Target: a lipoprotein from the Terrabacteria group.

Target sequence: MDTVRRPLRWTAIAGVAVALAAGLTGCTNAVSMAPAPSADTAACAAVQVRLPTTVGNDLSLRNTDAQSTAAWGDPAAALYHCGVAVPTVSDLPCFSKGGVDWIRDDRGAQVVYTTFGRSPAVQVVIDSTKTTDQVVQDLSDVVSTLPEDGHRCLDPSDVQG

Starting minibinder sequence: GSLSVEDIELSPQQEMTMRRLVEFLKKAKSPEERRAIFELLEELIYQFPGVFESSLGEEEREELFEEKLAEVDDPDSPEAVEAFKRLILEMRER

Backbone model:
Amino acid sequence: MDTVRRPLRWTAIAGVAVALAAGLTGCTNAVSMAPAPSADTAACAAVQVRLPTTVGNDLSLRNTDAQSTAAWGDPAAALYHCGVAVPTVSDLPCFSKGGVDWIRDDRGAQVVYTTFGRSPAVQVVIDSTKTTDQVVQDLSDVVSTLPEDGHRCLDPSDVQG
Amino acid sequence: GSLSVEDIELSPQQEMTMRRLVEFLKKAKSPEERRAIFELLEELIYQFPGVFESSLGEEEREELFEEKLAEVDDPDSPEAVEAFKRLILEMRER
């Protein structure tokens, strides 16, 4: 309706988005995302090139416009950032899946998973109305290549806060 | 013809990966970071048919990567894809 052409001041941007980089994958526009603070590291690059093309219930990888980010599904049901702040204090549940420790923050329709004990850290946000934490399981293999910092999910008493 | 950039096709995922790696390369601050990015670019290049481990040594390959990718000002441009395809072609022929 009026969402694409809303700002005439943005016409050049809209035209560029149609251009082609996104067109080959089934006419999906790039997902607009912002890079995490440590997105420019070689460790994030290594994970980026190994990201699965499908996660969850056949959610397909889409183009994004920010370094070390990814999105799956149309509309997007899973979002990924590499280079987020390493968690240091949390009362949230910490669990191991696929050899990777994750902190889970259940916000209802969105669930946020952040790696614990790795630097750089990864954050995965899922839309729980469209997919499940299978996404996190699918990503754990590649995320397990991130350098460990010596901290692990042990039990709640080891997490300060 | 038989061996031209037009005969090389990147999947959308390969193209996105290539563009991100070129962006990482342009932001790399140390020789060690540049070398790590070159290794990732090589992993991508070896996905293409007919590319085998080159007879070039590691330093010669890195010089080729710098030469072909230095022309890229904007990783999101069509020129980036063309530069990468020329790099693949050179690796196939060497």

All structures and effects described here are computed predictions, and no binding has been measured.

## Design 1: Arg20Lys

Arg20, in the binder's first helix, only grazes the target loop from Thr64 to Gln67. With Arg20Lys, predicted affinity increases, and this design becomes the current lead. Lys20 packs against target Gln48 and hydrogen bonds to Thr64. Lysine keeps the positive charge, and its smaller tip probably fits better between the target's helix and loop.

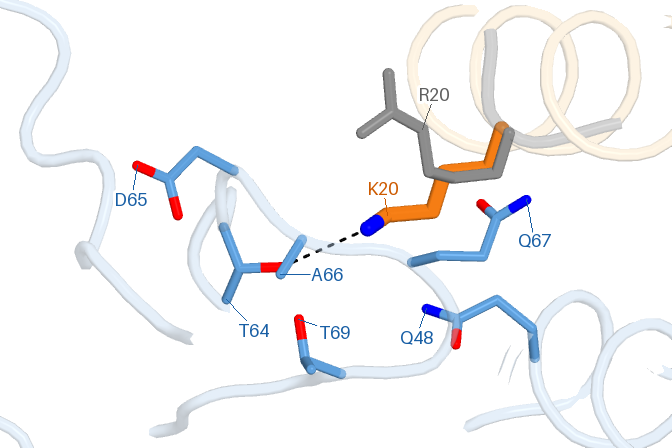
Arg20Lys beside target Gln48, Thr64 and Gln67, with the old side chain gray, the new one orange and target residues blue. Throughout, dashed lines are the polar contacts of just the one model drawn; a bond that most other predictions lack is treated as absent in the text.

## Design 2: Phe24Thr/Glu33His

Binder Phe24, in helix 1, rests on target Asp40, Ala45 and Gln67, while Glu33, in helix 2, brushes target Asp40, Thr41 and Ala42. Predicted affinity decreases sharply with Phe24Thr/Glu33His. No reliable binding pose emerges. Loss of the broad aromatic ring is a plausible cause, although the two mutations are not separated.

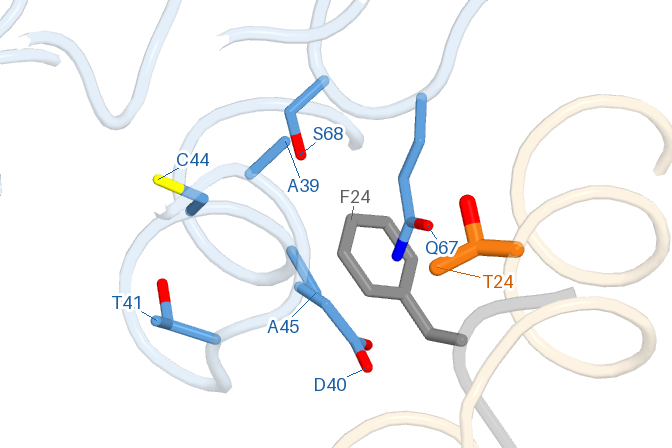
Phe24Thr with target Asp40, Ala45 and Gln67.

## Design 3: Phe24Leu/Glu33Arg/Leu40Ala

The same two binder positions change, along with helix 2 residue Leu40, which lies against target Ala45 and Ala46. The combination is expected to reduce affinity greatly. The binder cannot be placed with confidence, perhaps because nonpolar side chains shrink on both contacting helices at once.

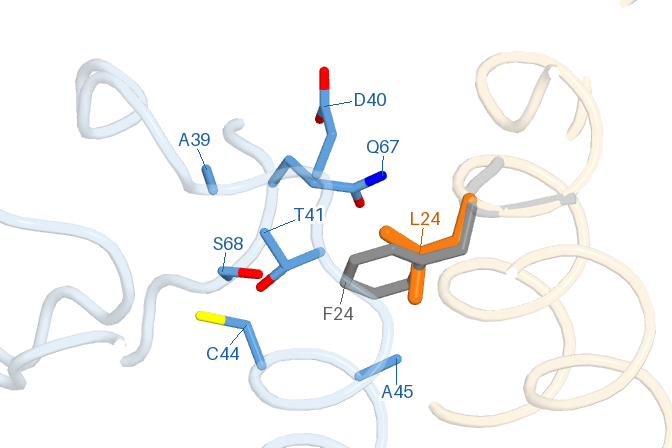
Phe24Leu laid onto the earlier pose, near target Asp40, Ala45 and Gln67.

## Design 4: Thr17Phe/Ala36Ile

Binder Thr17, in helix 1, packs against target Val49, and Ala36, in helix 2, just reaches target Ala42. Enlarging both decreases predicted affinity. The pose is uncertain, so crowding against the target helix is only a possible explanation.

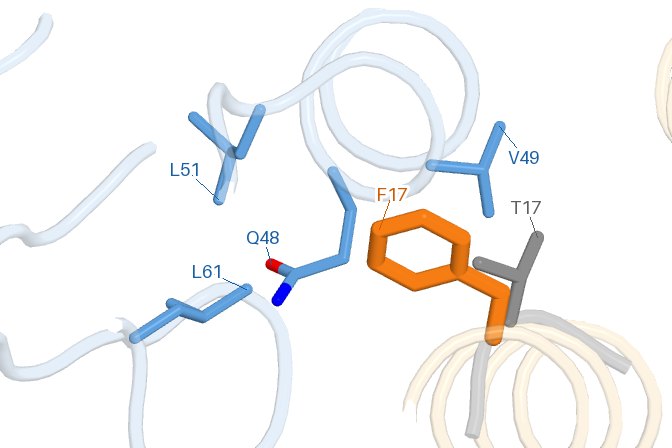
Thr17Phe near target Gln48, Val49, Leu51 and Leu61.

## Design 5: Glu23Arg/Ile37Met/Glu43Asp

Glu23 in the binder's first helix contacts target Gln67. In its second, Ile37 contacts target Ala42 and Glu43 forms a salt bridge with target Arg50. A large decrease in predicted affinity follows the triple mutation, and no dependable complex is found. The shorter aspartate may reach Arg50 poorly, but the charge reversal at 23 or the flexible methionine could also contribute.

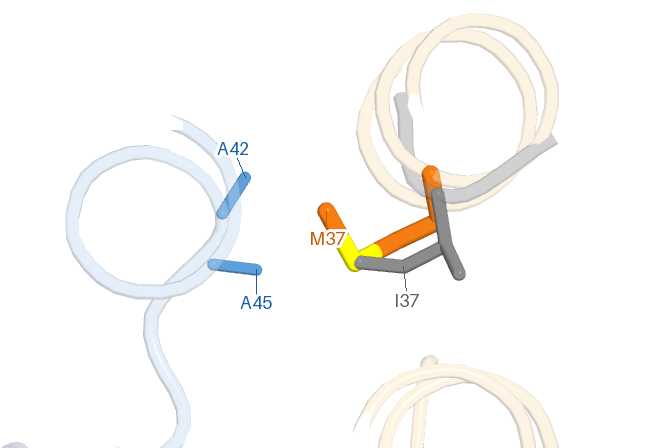
Ile37Met beside target Ala42 and Ala45.

## Design 6: Glu23Ser/Phe24Thr/Leu40Pro

These mutations replace binder residues that together cover target Asp40, Ala45, Ala46 and Gln67. Predicted affinity decreases steeply, so Design 1 remains the current lead. The binder has no trustworthy placement. Beyond the missing ring at 24, proline may distort helix 2, since it cannot donate a backbone hydrogen bond.

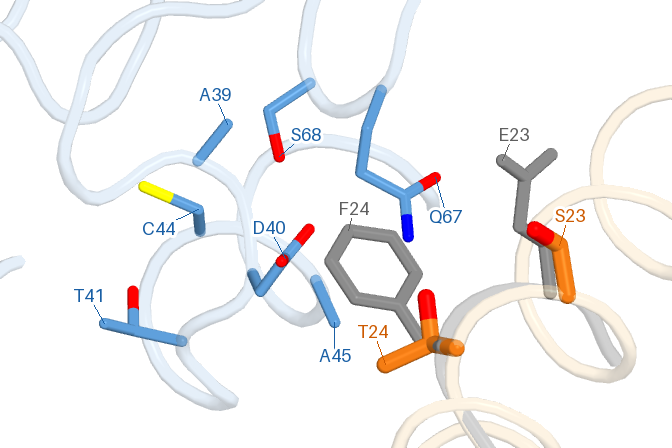
Glu23Ser and Phe24Thr laid onto the earlier pose, with target Asp40, Ala45 and Gln67.

## Design 7: Glu33Asp

Glu33Asp shortens a binder side chain that only skims target Asp40, Thr41 and Ala42. Predicted affinity is essentially unchanged, and the mutation is not kept. Asp33 packs against target Ala42, binder Phe24 gains contact with target Cys44, and binder Lys27 hydrogen bonds to target Gln67. The contacts do not explain why these additions bring no benefit.

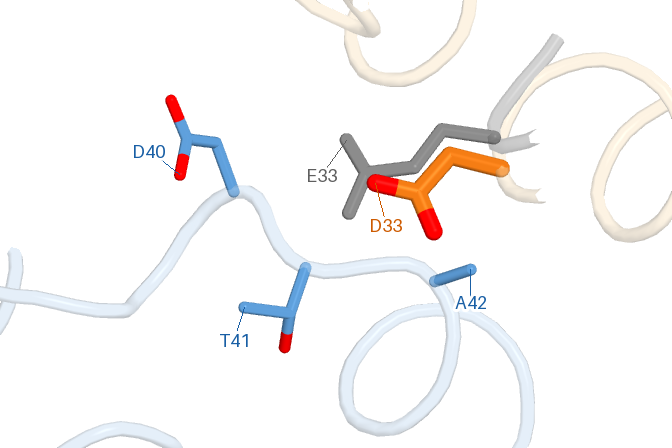
Glu33Asp next to target Asp40, Thr41 and Ala42.

## Design 8: Glu23Gly/Ala36Glu/Glu71Gln

Binder Glu23 leans on target Gln67, Ala36 lightly touches target Ala42, and Glu71 lies in a binder loop without steady target contact. Together the mutations are expected to enhance affinity, and all three join the current lead.

Gly23 hardly meets target Gln67, while Glu36 packs against target Ala42. Binder Lys20 gains a hydrogen bond to the backbone of target Ala66, and its own backbone bonds to target Gln67. Removing the side chain at 23 may let this target loop settle closer, though no mutation can be credited alone.

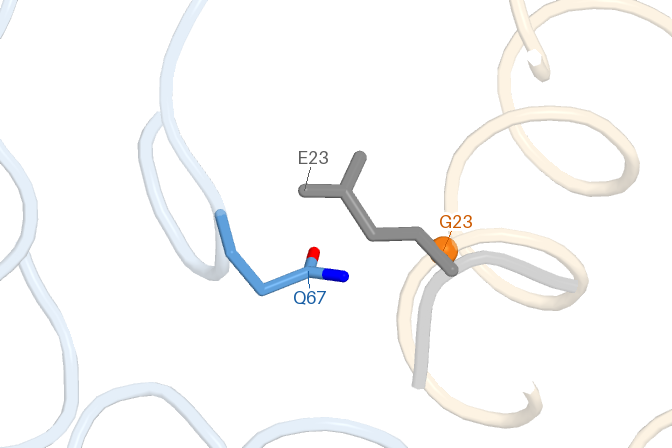
Glu23Gly beside target Gln67.

## Design 9: Lys20Gln/Phe24Arg/Val51Phe

Binder Lys20 now contacts target Gln48 and hydrogen bonds with Thr64, Ala66 and Gln67. Phe24 sits among target Asp40, Cys44, Ala45, Gln48 and Gln67, while binder loop residue Val51 has no lasting contact. Mutating all three decreases predicted affinity severely. No convincing pose remains, plausibly because the lysine's charged tip and the phenylalanine ring are lost together.

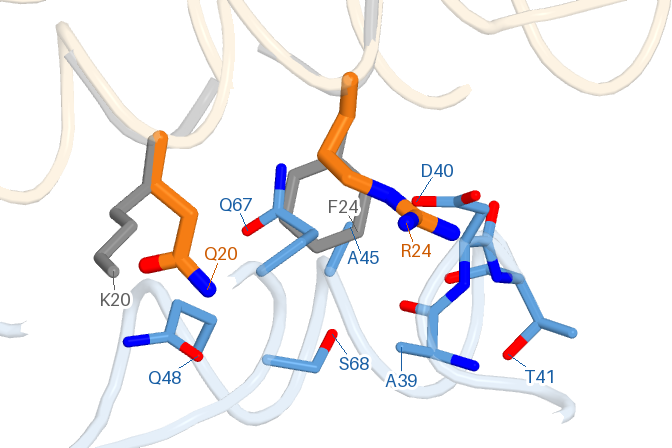
Lys20Gln and Phe24Arg laid onto the earlier pose, near target Asp40, Ala45, Gln48 and Gln67.

## Design 10: Met16Phe

Met16, in the binder's first helix, lies against target loop residues Leu61 and Asn63. Met16Phe is expected to reduce affinity and is not carried forward. The ring keeps Asn63 but exchanges Leu61 for Gln48 on the target. Flexible methionine may follow this loop better than a rigid ring does.

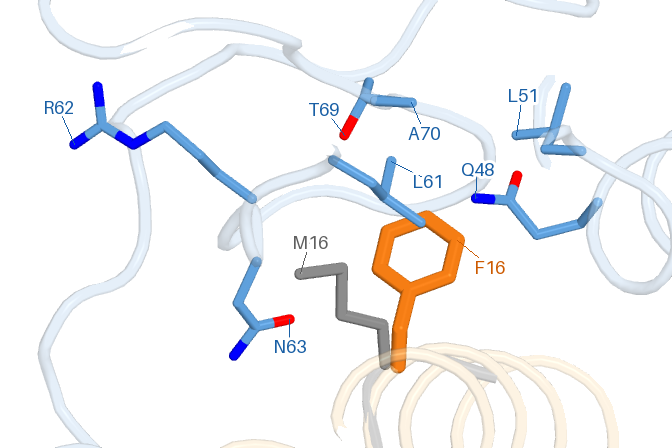
Met16Phe near target Gln48, Leu61 and Asn63, with the old binder laid onto the new pose.

## Design 11: Glu43Gly

Binder Glu43 pairs with the positive charge of target Arg50. When it becomes glycine, predicted affinity decreases. Gly43 makes no steady contact, and the hydrogen bond between the binder's Lys20 backbone and target Gln67 also disappears. The salt bridge appears useful, although glycine could also loosen helix 2.

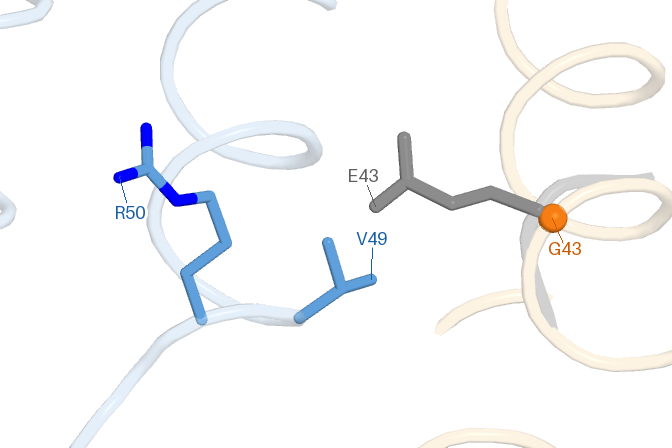
Glu43Gly with target Val49 and Arg50.

## Design 12: Phe24Leu

Here binder Phe24 changes alone, at its site among target Asp40, Cys44, Ala45, Gln48 and Gln67. Predicted affinity decreases with leucine. Leu24 holds no stable contact and the binder shifts, separating its Lys27 from target Asp40 and its Ile37 from target Ala42. Being hydrophobic seems insufficient here, and the ring's reach and flat shape probably help set the pose.

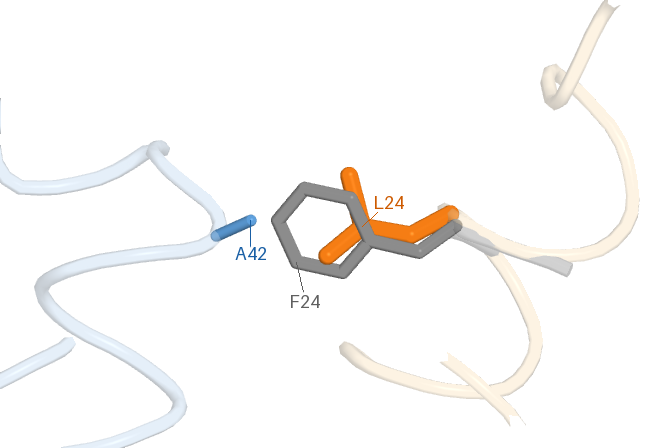
Phe24Leu and target Ala42, with the old binder laid onto the new pose.

## Design 13: Leu21Val/Phe24Thr/Lys27Tyr

Along binder helix 1, Leu21 contacts target Val49, Phe24 occupies the same site, and Lys27 forms a salt bridge with target Asp40. This set is expected to reduce affinity. Val21 and Thr24 make only glancing contacts, Tyr27 touches Asp40 without the charge pairing, and binder Glu36 loses target Ala42. Thinner packing and the lost salt bridge probably outweigh a new hydrogen bond from binder Lys20 to the backbone of target Thr69.

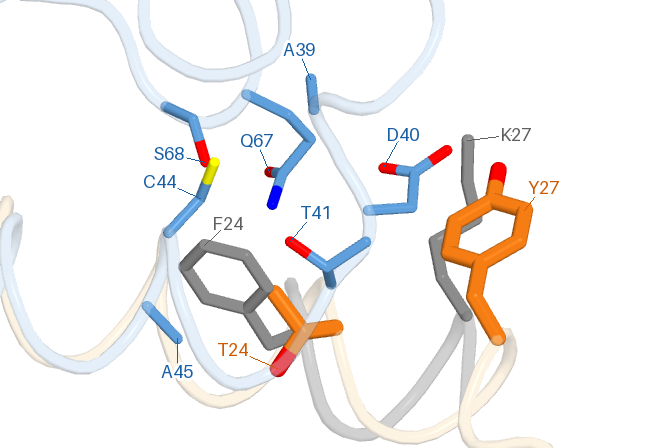
Phe24Thr and Lys27Tyr near target Asp40, Thr41, Ala45 and Gln67.

## Design 14: Thr17Tyr/Leu40Tyr

Both binder residues face the target helix, Thr17 at Val49 and Leu40 at Ala45 and Ala46. The two tyrosines bring a large decrease in predicted affinity, leaving Design 8 as the current lead. The complex has no reliable arrangement. As in Design 4, bulky side chains may prevent the helices from approaching closely.

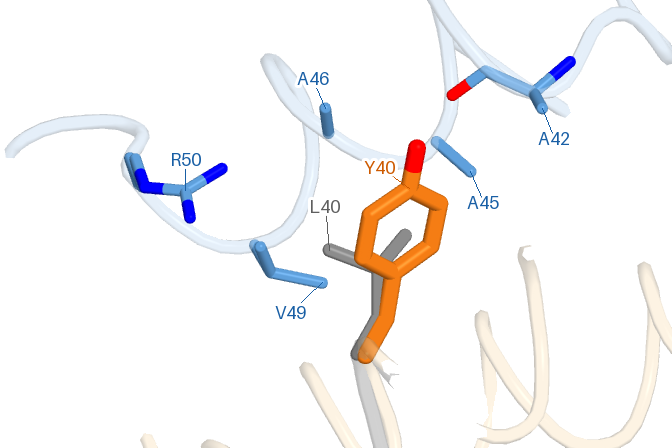
Leu40Tyr laid onto the earlier pose, facing target Ala45, Ala46 and Val49.

## Design 15: Leu40Val/Glu93Asp

Binder Leu40 covers target Ala45 and Ala46, whereas Glu93, in helix 4, has no steady target contact. Predicted affinity increases, and both mutations enter the current lead.

Val40 retains both alanines and adds target Val49. Binder Leu21 moves from target Val49 to Ala45, and Lys20 gains a hydrogen bond to the backbone of target Thr69. Compact valine may allow a snugger fit. Its location makes it the likelier cause, but it is not tested alone.

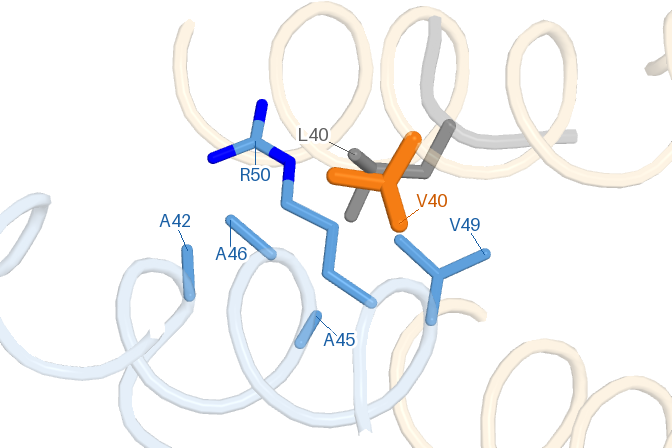
Leu40Val against target Ala45, Ala46 and Val49.

## Design 16: Glu9Lys/Leu10Pro

Glu9 and Leu10 lie in the binder loop before helix 1, and neither consistently touches the target. Glu9Lys/Leu10Pro is expected to enhance affinity and becomes part of the current lead. The new residues also lack steady contacts, though binder Leu44 now packs against target Val49. Direct contacts do not explain the gain, which might come from a stiffer loop or the altered charge.

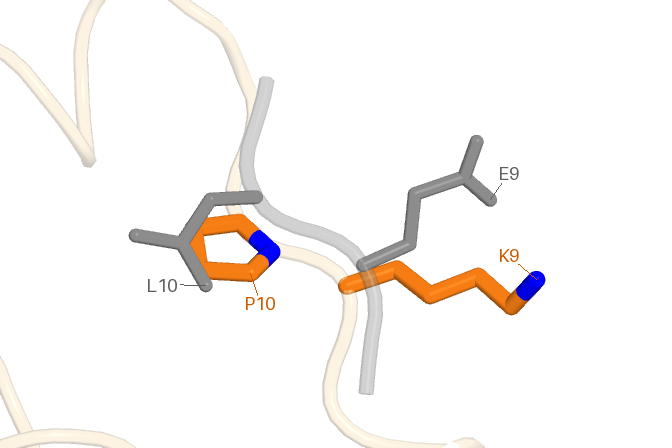
Glu9Lys and Leu10Pro, with no target residue close enough to draw.

## Design 17: Met16Ser

In the current lead, binder Met16 rests on target Asn63. Predicted affinity decreases greatly with Met16Ser, which is discarded. Ser16 has no stable contact and the binder shifts, so its Gln13, Thr17 and Lys20 lose their packing against target Leu61, Val49 and Gln48, respectively. Binder Phe24 picks up target Ala42, and binder Gln47 hydrogen bonds to the backbone of target Val49, without making up the loss. Together with Met16Phe, this suggests that the position needs both length and flexibility.

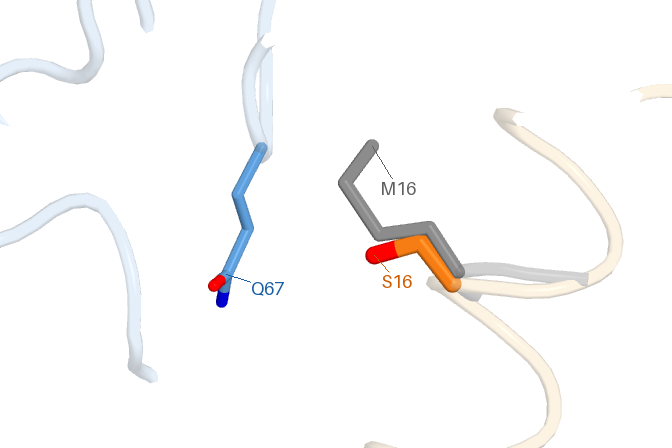
Met16Ser and target Gln67, with the old binder laid onto the new pose.

## The resulting binder

Design 16 is the best overall, with predicted affinity far above that of the start. It carries Glu9Lys/Leu10Pro/Arg20Lys/Glu23Gly/Ala36Glu/Leu40Val/Glu71Gln/Glu93Asp, and its interface is predicted with confidence.

Final sequence: GSLSVEDIKPSPQQEMTMRKLVGFLKKAKSPEERREIFEVLEELIYQFPGVFESSLGEEEREELFEEKLAQVDDPDSPEAVEAFKRLILEMRDR

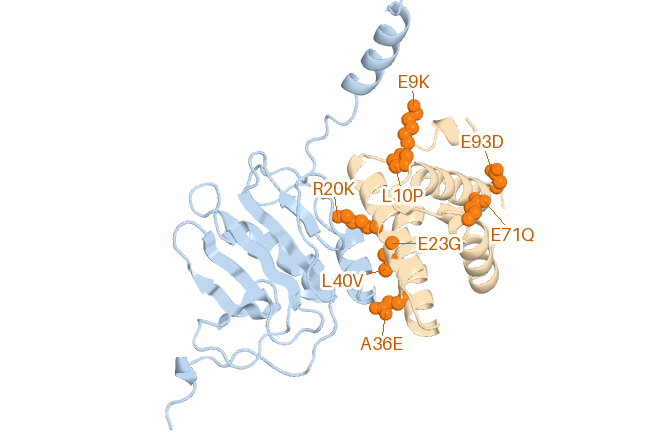
The final complex, with the target pale blue, the binder pale orange and side chains that differ from the start as orange spheres.

## What the predictions favor

On binder helix 1, the predictions favor a long, flexible methionine at 16 against target Asn63, and a lysine at 20 that packs against target Gln48 and hydrogen bonds into the loop from Thr64 to Thr69. They favor phenylalanine at 24, spanning target Asp40, Thr41, Cys44, Ala45 and Gln67. Binder Lys27 pairs with target Asp40, and glycine is accepted at 23, though both positions change only in combinations.

On helix 2, the favored design places a compact nonpolar valine at 40 over target Ala45, Ala46 and Val49, and a glutamate at 43 beside target Arg50. Binder Glu36 and Ile37 cover target Ala42, while binder Thr17 and Leu44 meet target Val49.

The clearest changes to avoid, each isolated by a single mutation, are leucine at 24, serine or phenylalanine at 16, and glycine at 43. With less certainty, because they come with other mutations, the predictions also disfavor threonine or arginine at 24, glutamine at 20, aromatic rings at 17, and alanine, proline or tyrosine at 40.